# Mutating a minibinder against a bacterial helix-turn-helix protein

The target is a bacterial helix-turn-helix domain-containing protein.

Target sequence: MPTDTLDRPGQRSATRCATPGLAAVVAYVQAHAGEPLTPHELARVGCMSVRTLHAAFQQALGETPMSHLRRVRLERVRAELLRGDPARVRVTDVATAWGFCHQSRFAQQYRDRFGELPSRTLRS

Starting minibinder: QEEESSQRRRRIFIRAFLDEFEEEAVRGPATSEDRENFVRDFLRERGGGLSPKQRSRAEEFIIDFFRAYLRSRQ

This is the structural model for those sequences.
């Protein structure tokens, strides 16, 4: 049984750094991947400069912060397509909802990561 | 040489964790206990390829990540 409390969103202050550092930024990306995110905002979340953010991501994950965000977003698109009804769901609408504004680039990035086009995933 | 290889194994482990955690997180409703079980199981089942020191460092990151993740979703 889930134990939910009725809560108002967001007493969390953007200026508080309770757990600064890379893990907080990575967690923030996972939790907020559907929102517009910039390297500057991510650096602020981690209480570090943008330069330090990039170095930390390279050291720990071997990729840039925005590349990591793109990977998370691609996973979210795939999850929606797997559960989507092909008669009611449009690939471009899902991709746009997750922040992919150039559809041929999105399709190539998706295919590079998952080995199939997004339309194939929707029909599966 | 060995330090670079050890860093590479740790990075692969952490990236695998984040990818699988993401898949678990987008499945239907999940409690904090479900996610704690996933973290524990992942560390137990997949941590064998790291030295004890590298596993401890990866565990610290994963625990910090999980705590931050729960706070960010509220």
């Amino acid at each position: 049984m889930p134990t939910d409390t009725l809560d108002r969103p967001g007493q969390r202050s953007a200026t508080r750094c309770a757990t600064p550092g890379l893990a907080a930024v990575v967690a923030y990306v996972q939790a907020h991947a559907g929102e517009p995110l910039t390297p500057h905002e991510l650096a602020r979340v981690g209480c570090m400069s943008v330069r330090t953010l990039h170095a930390a991501f390279q050291q720990a994950l071997g990729e840039t912060p925005m590349s990591h965000l793109r990977r998370v977003r691609l996973e979210r698109v795939r999850a929606e397509l797997l559960r989507g009804d092909p008669a009611r769901v449009r690939v471009t609408d899902v991709a746009t909802a997750w922040g992919f504004c150039h559809q041929s680039r999105f399709a190539q990035q998706y295919r590079d990561r998952f080995g199939e086009l997004p339309s194939r995933t929707l029909r599966s | 040489q060995e330090e670079e290889s050890s860093q590479r194994r740790r990075r692969i482990f952490i990236r695998a964790f984040l990818d699988e955690f993401e898949e678990e997180a987008v499945r239907g409703p999940a409690t904090s206990e479900d996610r704690e079980n996933f973290v524990r199981d992942f560390l137990r089942e997949r941590g064998g390829g790291l030295s004890p020191k590298q596993r401890s460092r990866a565990e610290e990151f994963i625990i910090d990540f999980f705590r931050a993740y729960l706070r960010s979703r509220q």

All structures and binding outcomes here are computed predictions, not measurements.

## R15D, Y69Q and R73F

Binder R15 rests on target L61 and hydrogen-bonds to its backbone, while binder Y69 and R73 both touch target A31. Together, R15D, Y69Q and R73F bring a large predicted loss in binding. No reliable complex emerges, and the mutations cannot be judged separately.

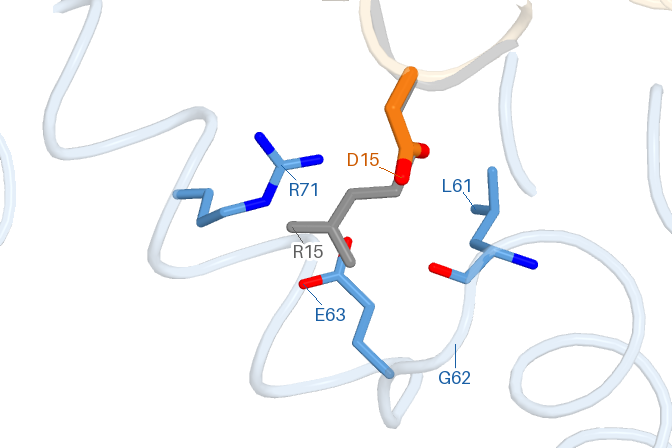
R15D, overlaid on the earlier pose near target L61 and R71, with the old side chain gray, the new orange and target residues blue. Each close-up shows one of several predicted models, with close polar atoms joined by dashes; only those that persist from model to model count as bonds in the text.

## L18V, D19E and Y69E

Binder L18 lies against target V26 and L61, D19 forms salt bridges with target R71 and R113, and Y69 touches target Q30 and A31. With L18V, D19E and Y69E, the candidate is predicted to underperform the working design badly. Its placement is uncertain, perhaps because hydrophobic and charged contacts are disturbed together.

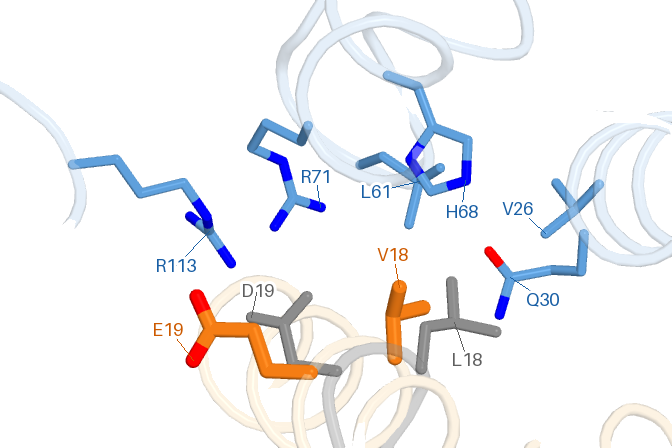
L18V and D19E, overlaid on the earlier pose near target V26, L61, R71 and R113.

## E23Q, V26L and F65L

Binder E23 sits near like-charged target E75, binder V26 touches target R76 and A79, and F65 covers target V26, A27 and Q30. E23Q, V26L and F65L are predicted to reduce affinity. Neither Q23 nor L26 holds a steady contact, and L65 trades target Q30 for A23. Thinner packing may contribute.

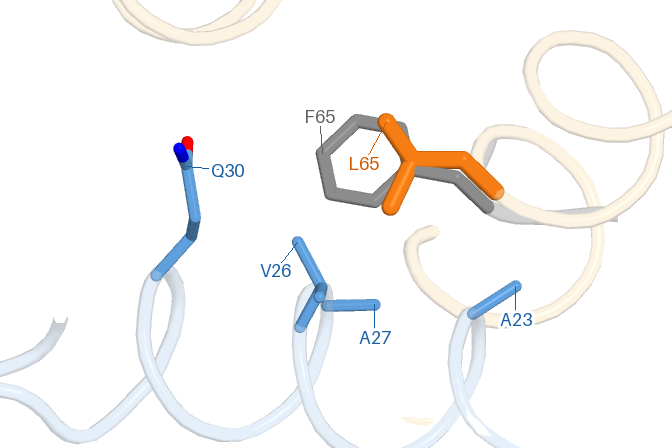
F65L beside target A23, V26, A27 and Q30.

## V26D

Binder V26 leans on target R76 and A79. Given V26D, the candidate is expected to roughly equal the working design, which stays unchanged. The aspartate pairs with target R83, possibly just offsetting the lost packing.

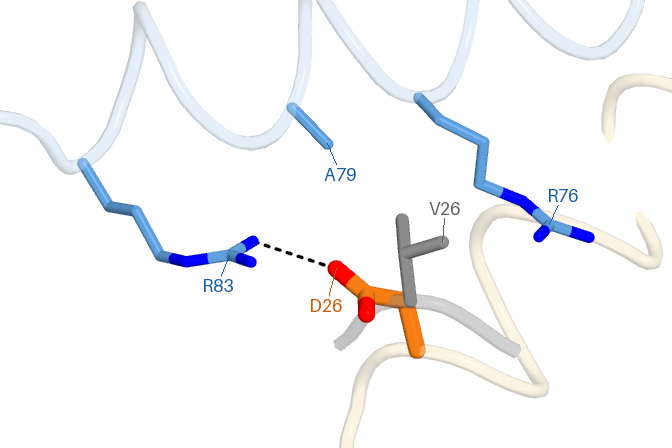
V26D beside target R76, A79 and R83.

## L18E

Binder L18 nestles against target V26 and L61. Once L18E is in the sequence, predicted affinity is far lower. The model finds no convincing arrangement, probably because burying a carboxylate against two hydrophobic side chains is costly.

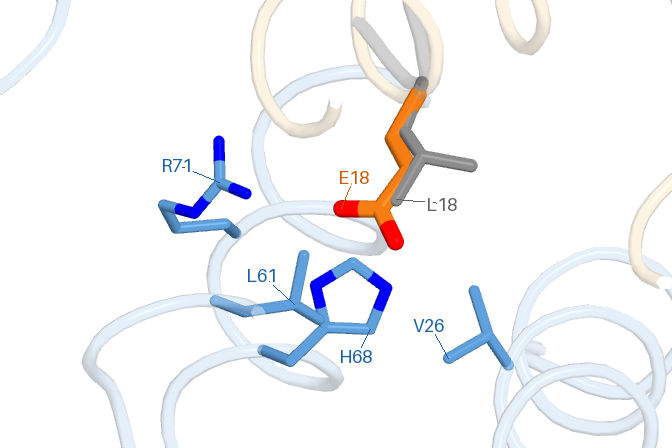
L18E, overlaid on the earlier pose near target V26 and L61.

## E22Q

Binder E22 forms a salt bridge with target R76 but also presses against target E75. E22Q brings a predicted gain in binding and enters the working design. Glutamine hydrogen-bonds to R76 and touches target Q30, V72 and E75, while binder E23 no longer crowds E75. A neutral amide likely keeps the polar contact without repelling that acid.

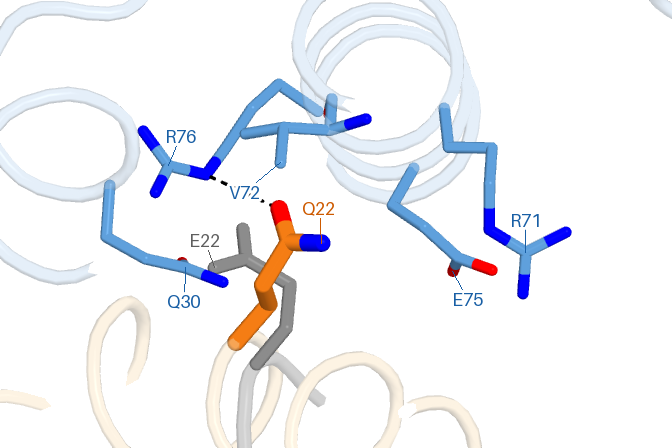
E22Q beside target Q30, V72, E75 and R76.

## R11Q, D19R and F65V

Binder R11 hydrogen-bonds to the target's Q59 backbone, D19 pairs with target R71 and R113, and F65 covers target V26, A27 and Q30. The combination of R11Q, D19R and F65V underperforms the working design in the prediction. Q11 adds a backbone hydrogen bond to target Q58, but R19 puts positive charge near R113 and V65 offers less surface. Either could outweigh that bond.

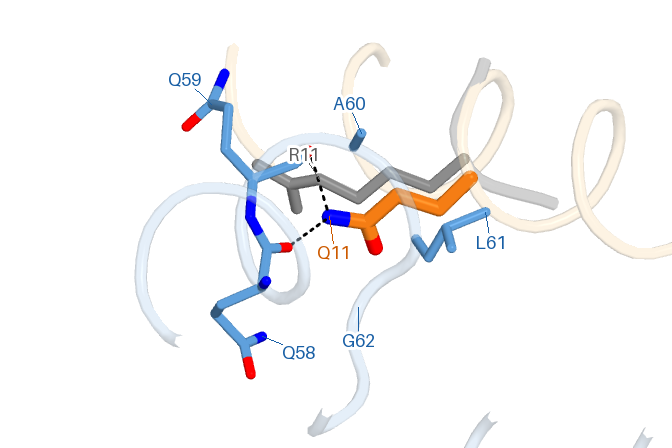
R11Q beside target Q58, Q59, A60 and L61.

## V26D alongside Q22

Binder V26 now only grazes target A79 and R83. Here V26D is predicted to enhance affinity, and it is kept. The aspartate forms a salt bridge with target R76, and binder Q22 gains a hydrogen bond to the target's V72 backbone. The earlier E22Q mutation may have freed R76 for a new partner, which would explain why V26D made little difference before.

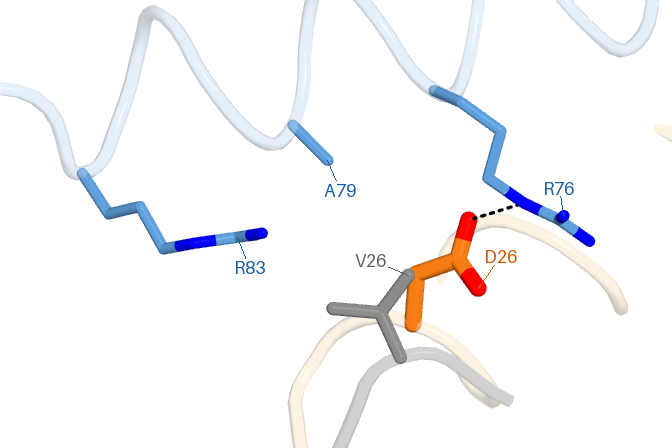
V26D beside target R76, A79 and R83.

## R15Q

Binder R15 holds target L61 through packing and a backbone hydrogen bond, despite the nearby positive charge of target R71. Given R15Q, the candidate is expected to fall short of the working design in binding. Glutamine hydrogen-bonds to target E63 instead, and binder L18 loses contact with L61. Securing L61 seems to matter more than relieving repulsion.

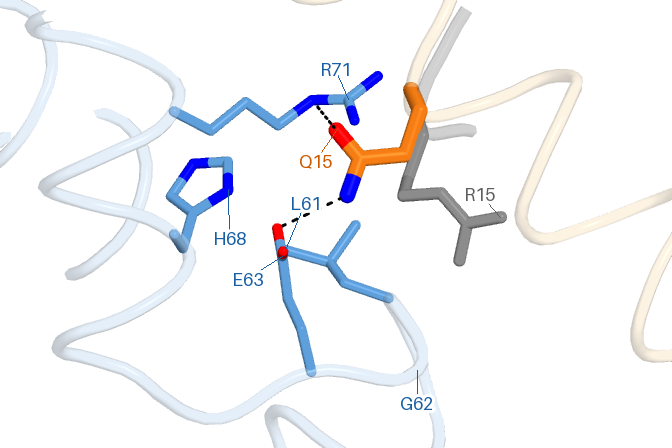
R15Q beside target L61, E63 and R71.

## Q7K, R11Q and S32A

Binder Q7 brushes target Q59, R11 bonds to that residue's backbone, and S32 has no steady target contact. With Q7K, R11Q and S32A in place, predicted affinity is higher, and all three carry forward. K7 hydrogen-bonds to Q59, Q11 bonds to the backbone of both target Q58 and Q59, and A32 stays clear. The added hydrogen bonds plausibly help, though no single mutation can be credited.

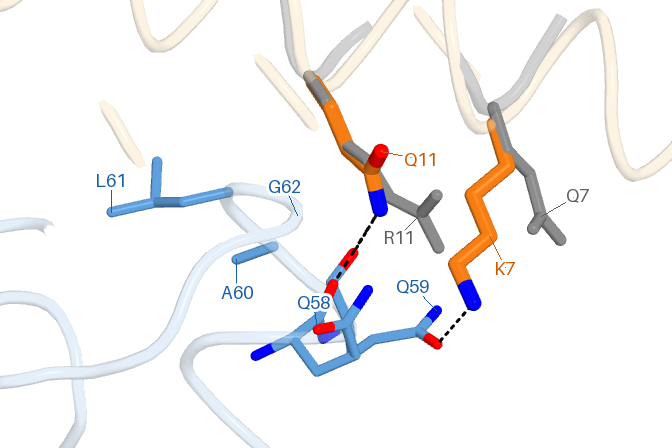
Q7K and R11Q beside target Q58, Q59, A60 and L61.

## P29F, E33A and S72M

Binder P29 and E33 make no lasting target contact, and S72 just reaches target A31. P29F, E33A and S72M yield a predicted gain and join the working design. Only M72 engages the target, lying against A27 and Y28. This hydrophobic contact may be the reason, but the other two mutations could act indirectly.

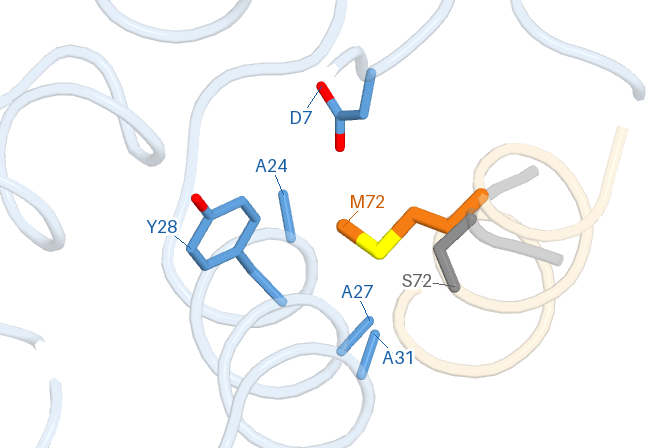
S72M beside target A27, Y28 and A31.

## Y69R

Binder Y69 lightly touches target A27 and Q30. The Y69R candidate is modelled as a weaker binder than the working design. Arginine hydrogen-bonds to Q30 while binder Q22 loses its contact there, so the new bond may displace a more useful interaction.

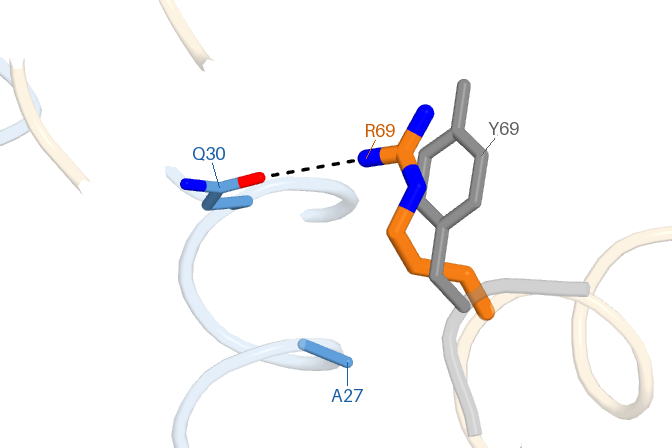
Y69R beside target A27 and Q30.

## L18G

Binder L18 still spans target V26 and L61. L18G is predicted to reduce affinity sharply. No dependable binding mode appears. Glycine removes the hydrophobic side chain and tends to destabilize helices, and both effects probably hurt.

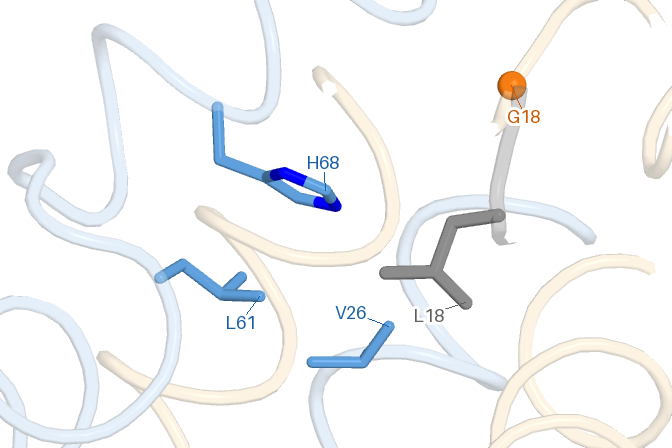
L18G, overlaid on the earlier pose near target V26 and L61.

## K7E, I14F and D26N

Binder K7 bonds to target Q59, I14 rests on target L61, and D26 pairs with target R76. Given K7E, I14F and D26N, binding is expected to fall far short of the working design's. E7 and F14 hardly reach the target, and neutral N26 gives up the salt bridge and touches target A79. Weakening three contacts at once likely explains the drop.

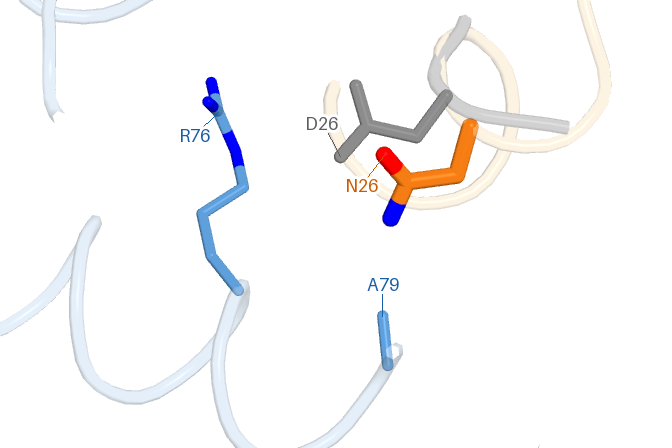
D26N beside target R76 and A79.

## D64E

Binder D64 skims target A23. With D64E, predicted affinity is essentially unchanged, so the working design keeps D64. Glutamate makes the same marginal contact, suggesting that this position contributes little.

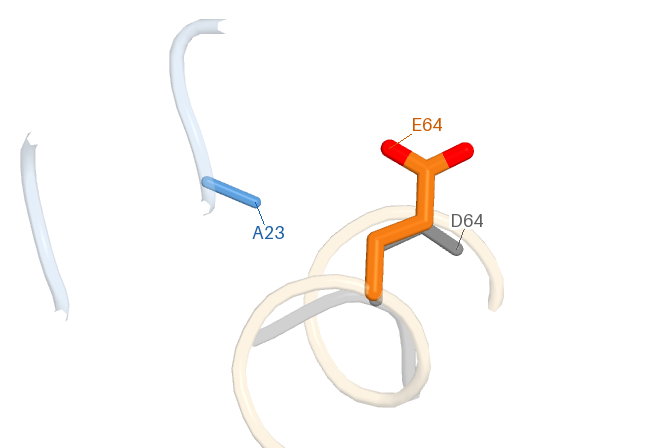
D64E beside target A23.

## Q22E, A68S and R71M

Binder Q22 touches target Q30 and R76 and bonds to the target's V72 backbone. Binder A68 meets target A24, while the binder's own R71 has no steady contact. Q22E, A68S and R71M cause a large predicted loss. S68 still meets A24 and M71 stays clear, but E22 takes the R76 salt bridge from binder D26 and lacks the backbone bond. The two acids may be competing for one arginine.

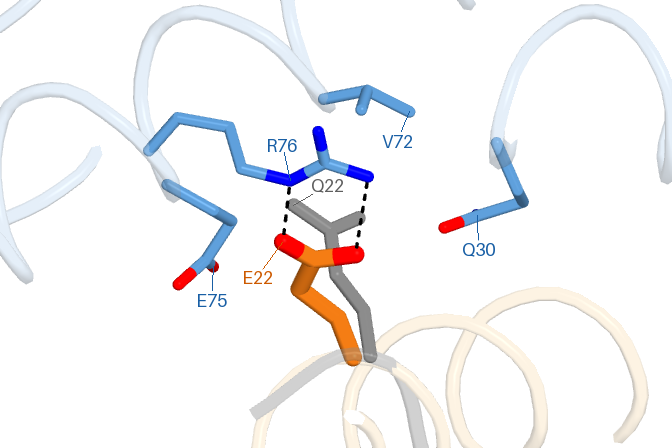
Q22E beside target Q30, V72, E75 and R76.

## F65V

Binder F65 lies across target V26 and A27. F65V alone is predicted to underperform the working design. Valine keeps both contacts and adds target A23, but binder Q22 loses target Q30 and V72. The smaller side chain may let the binder settle differently, loosening contacts elsewhere.

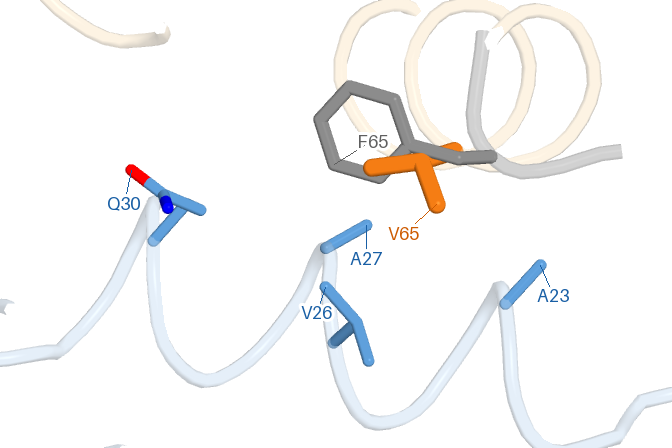
F65V beside target A23, V26 and A27.

## Q22V

Binder Q22 contacts target Q30, R76 and the V72 backbone. Q22V is predicted to lower affinity. Valine touches target E75 and R76 but has no side-chain hydrogen bond to offer, and binder D26 switches from R76 to target R83. Removing negative charge at this position is apparently not enough.

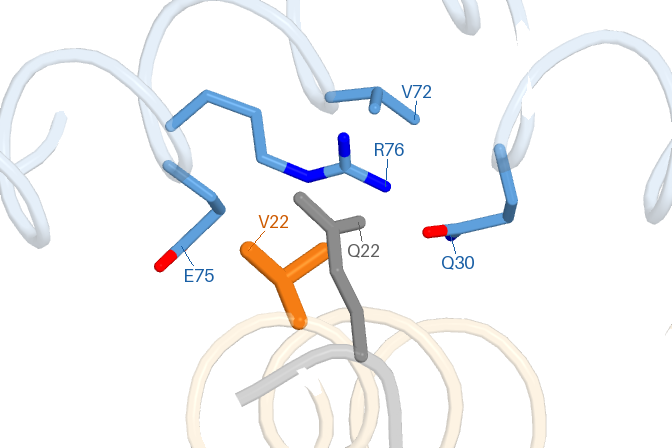
Q22V beside target Q30, V72, E75 and R76.

## R15W, D19Q and F65I

Binder R15 holds target L61, D19 pairs with target R71 and R113, and F65 covers target V26 and A27. Given R15W, D19Q and F65I, the candidate is expected to bind far more weakly. W15 and I65 retain those contacts, but Q19 forms neither salt bridge and binder L18 slips off L61. These losses are plausible causes, though none is isolated.

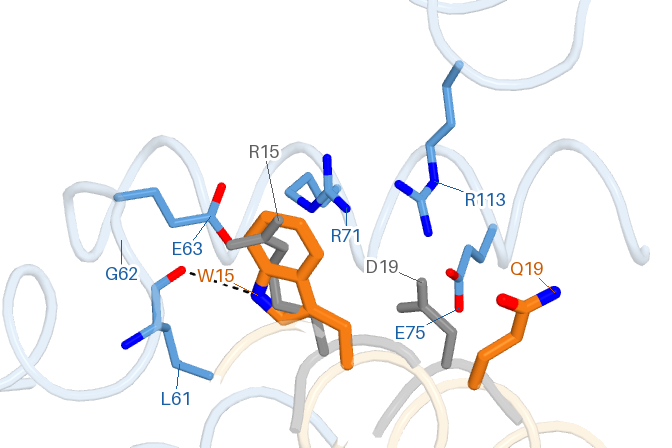
R15W and D19Q beside target L61, R71, E75 and R113.

## The final design

The best design carries Q7K, R11Q, E22Q, V26D, P29F, S32A, E33A and S72M. It is predicted to bind far better than the start, with a confidently modelled interface.

Final sequence: QEEESSKRRRQIFIRAFLDEFQEEADRGFATAADRENFVRDFLRERGGGLSPKQRSRAEEFIIDFFRAYLRMRQ

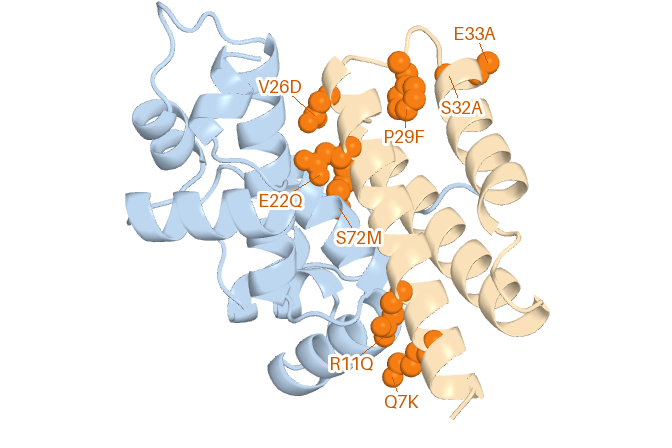
The final complex, with the target pale blue, the binder pale orange and mutated side chains as orange spheres.

## What this target wants

The predictions favor hydrophobic cover for target L61 and the helix from target L22 to Y28. The binder's first helix supplies I14 and L18, and its third supplies F61, F65, A68 and M72. Leucine at binder position 18 and an aromatic ring at 65 have the clearest support.

Around this patch, the models favor hydrogen bonds from binder K7, R10, Q11 and R15 to target Q58, Q59 and L61, mostly through the target's backbone. Target arginines suit acidic partners: binder D19 for R71 and R113, and D26 for R76. Between those acids, position 22 does best with neutral, hydrogen-bonding glutamine.

On the binder, the predictions argue against charge or glycine at 18, glutamate or valine at 22, glutamine at 15, arginine at 69 and a smaller side chain at 65. Removing the charge at 19 or 26 also looks risky, although that evidence comes only from combined mutations.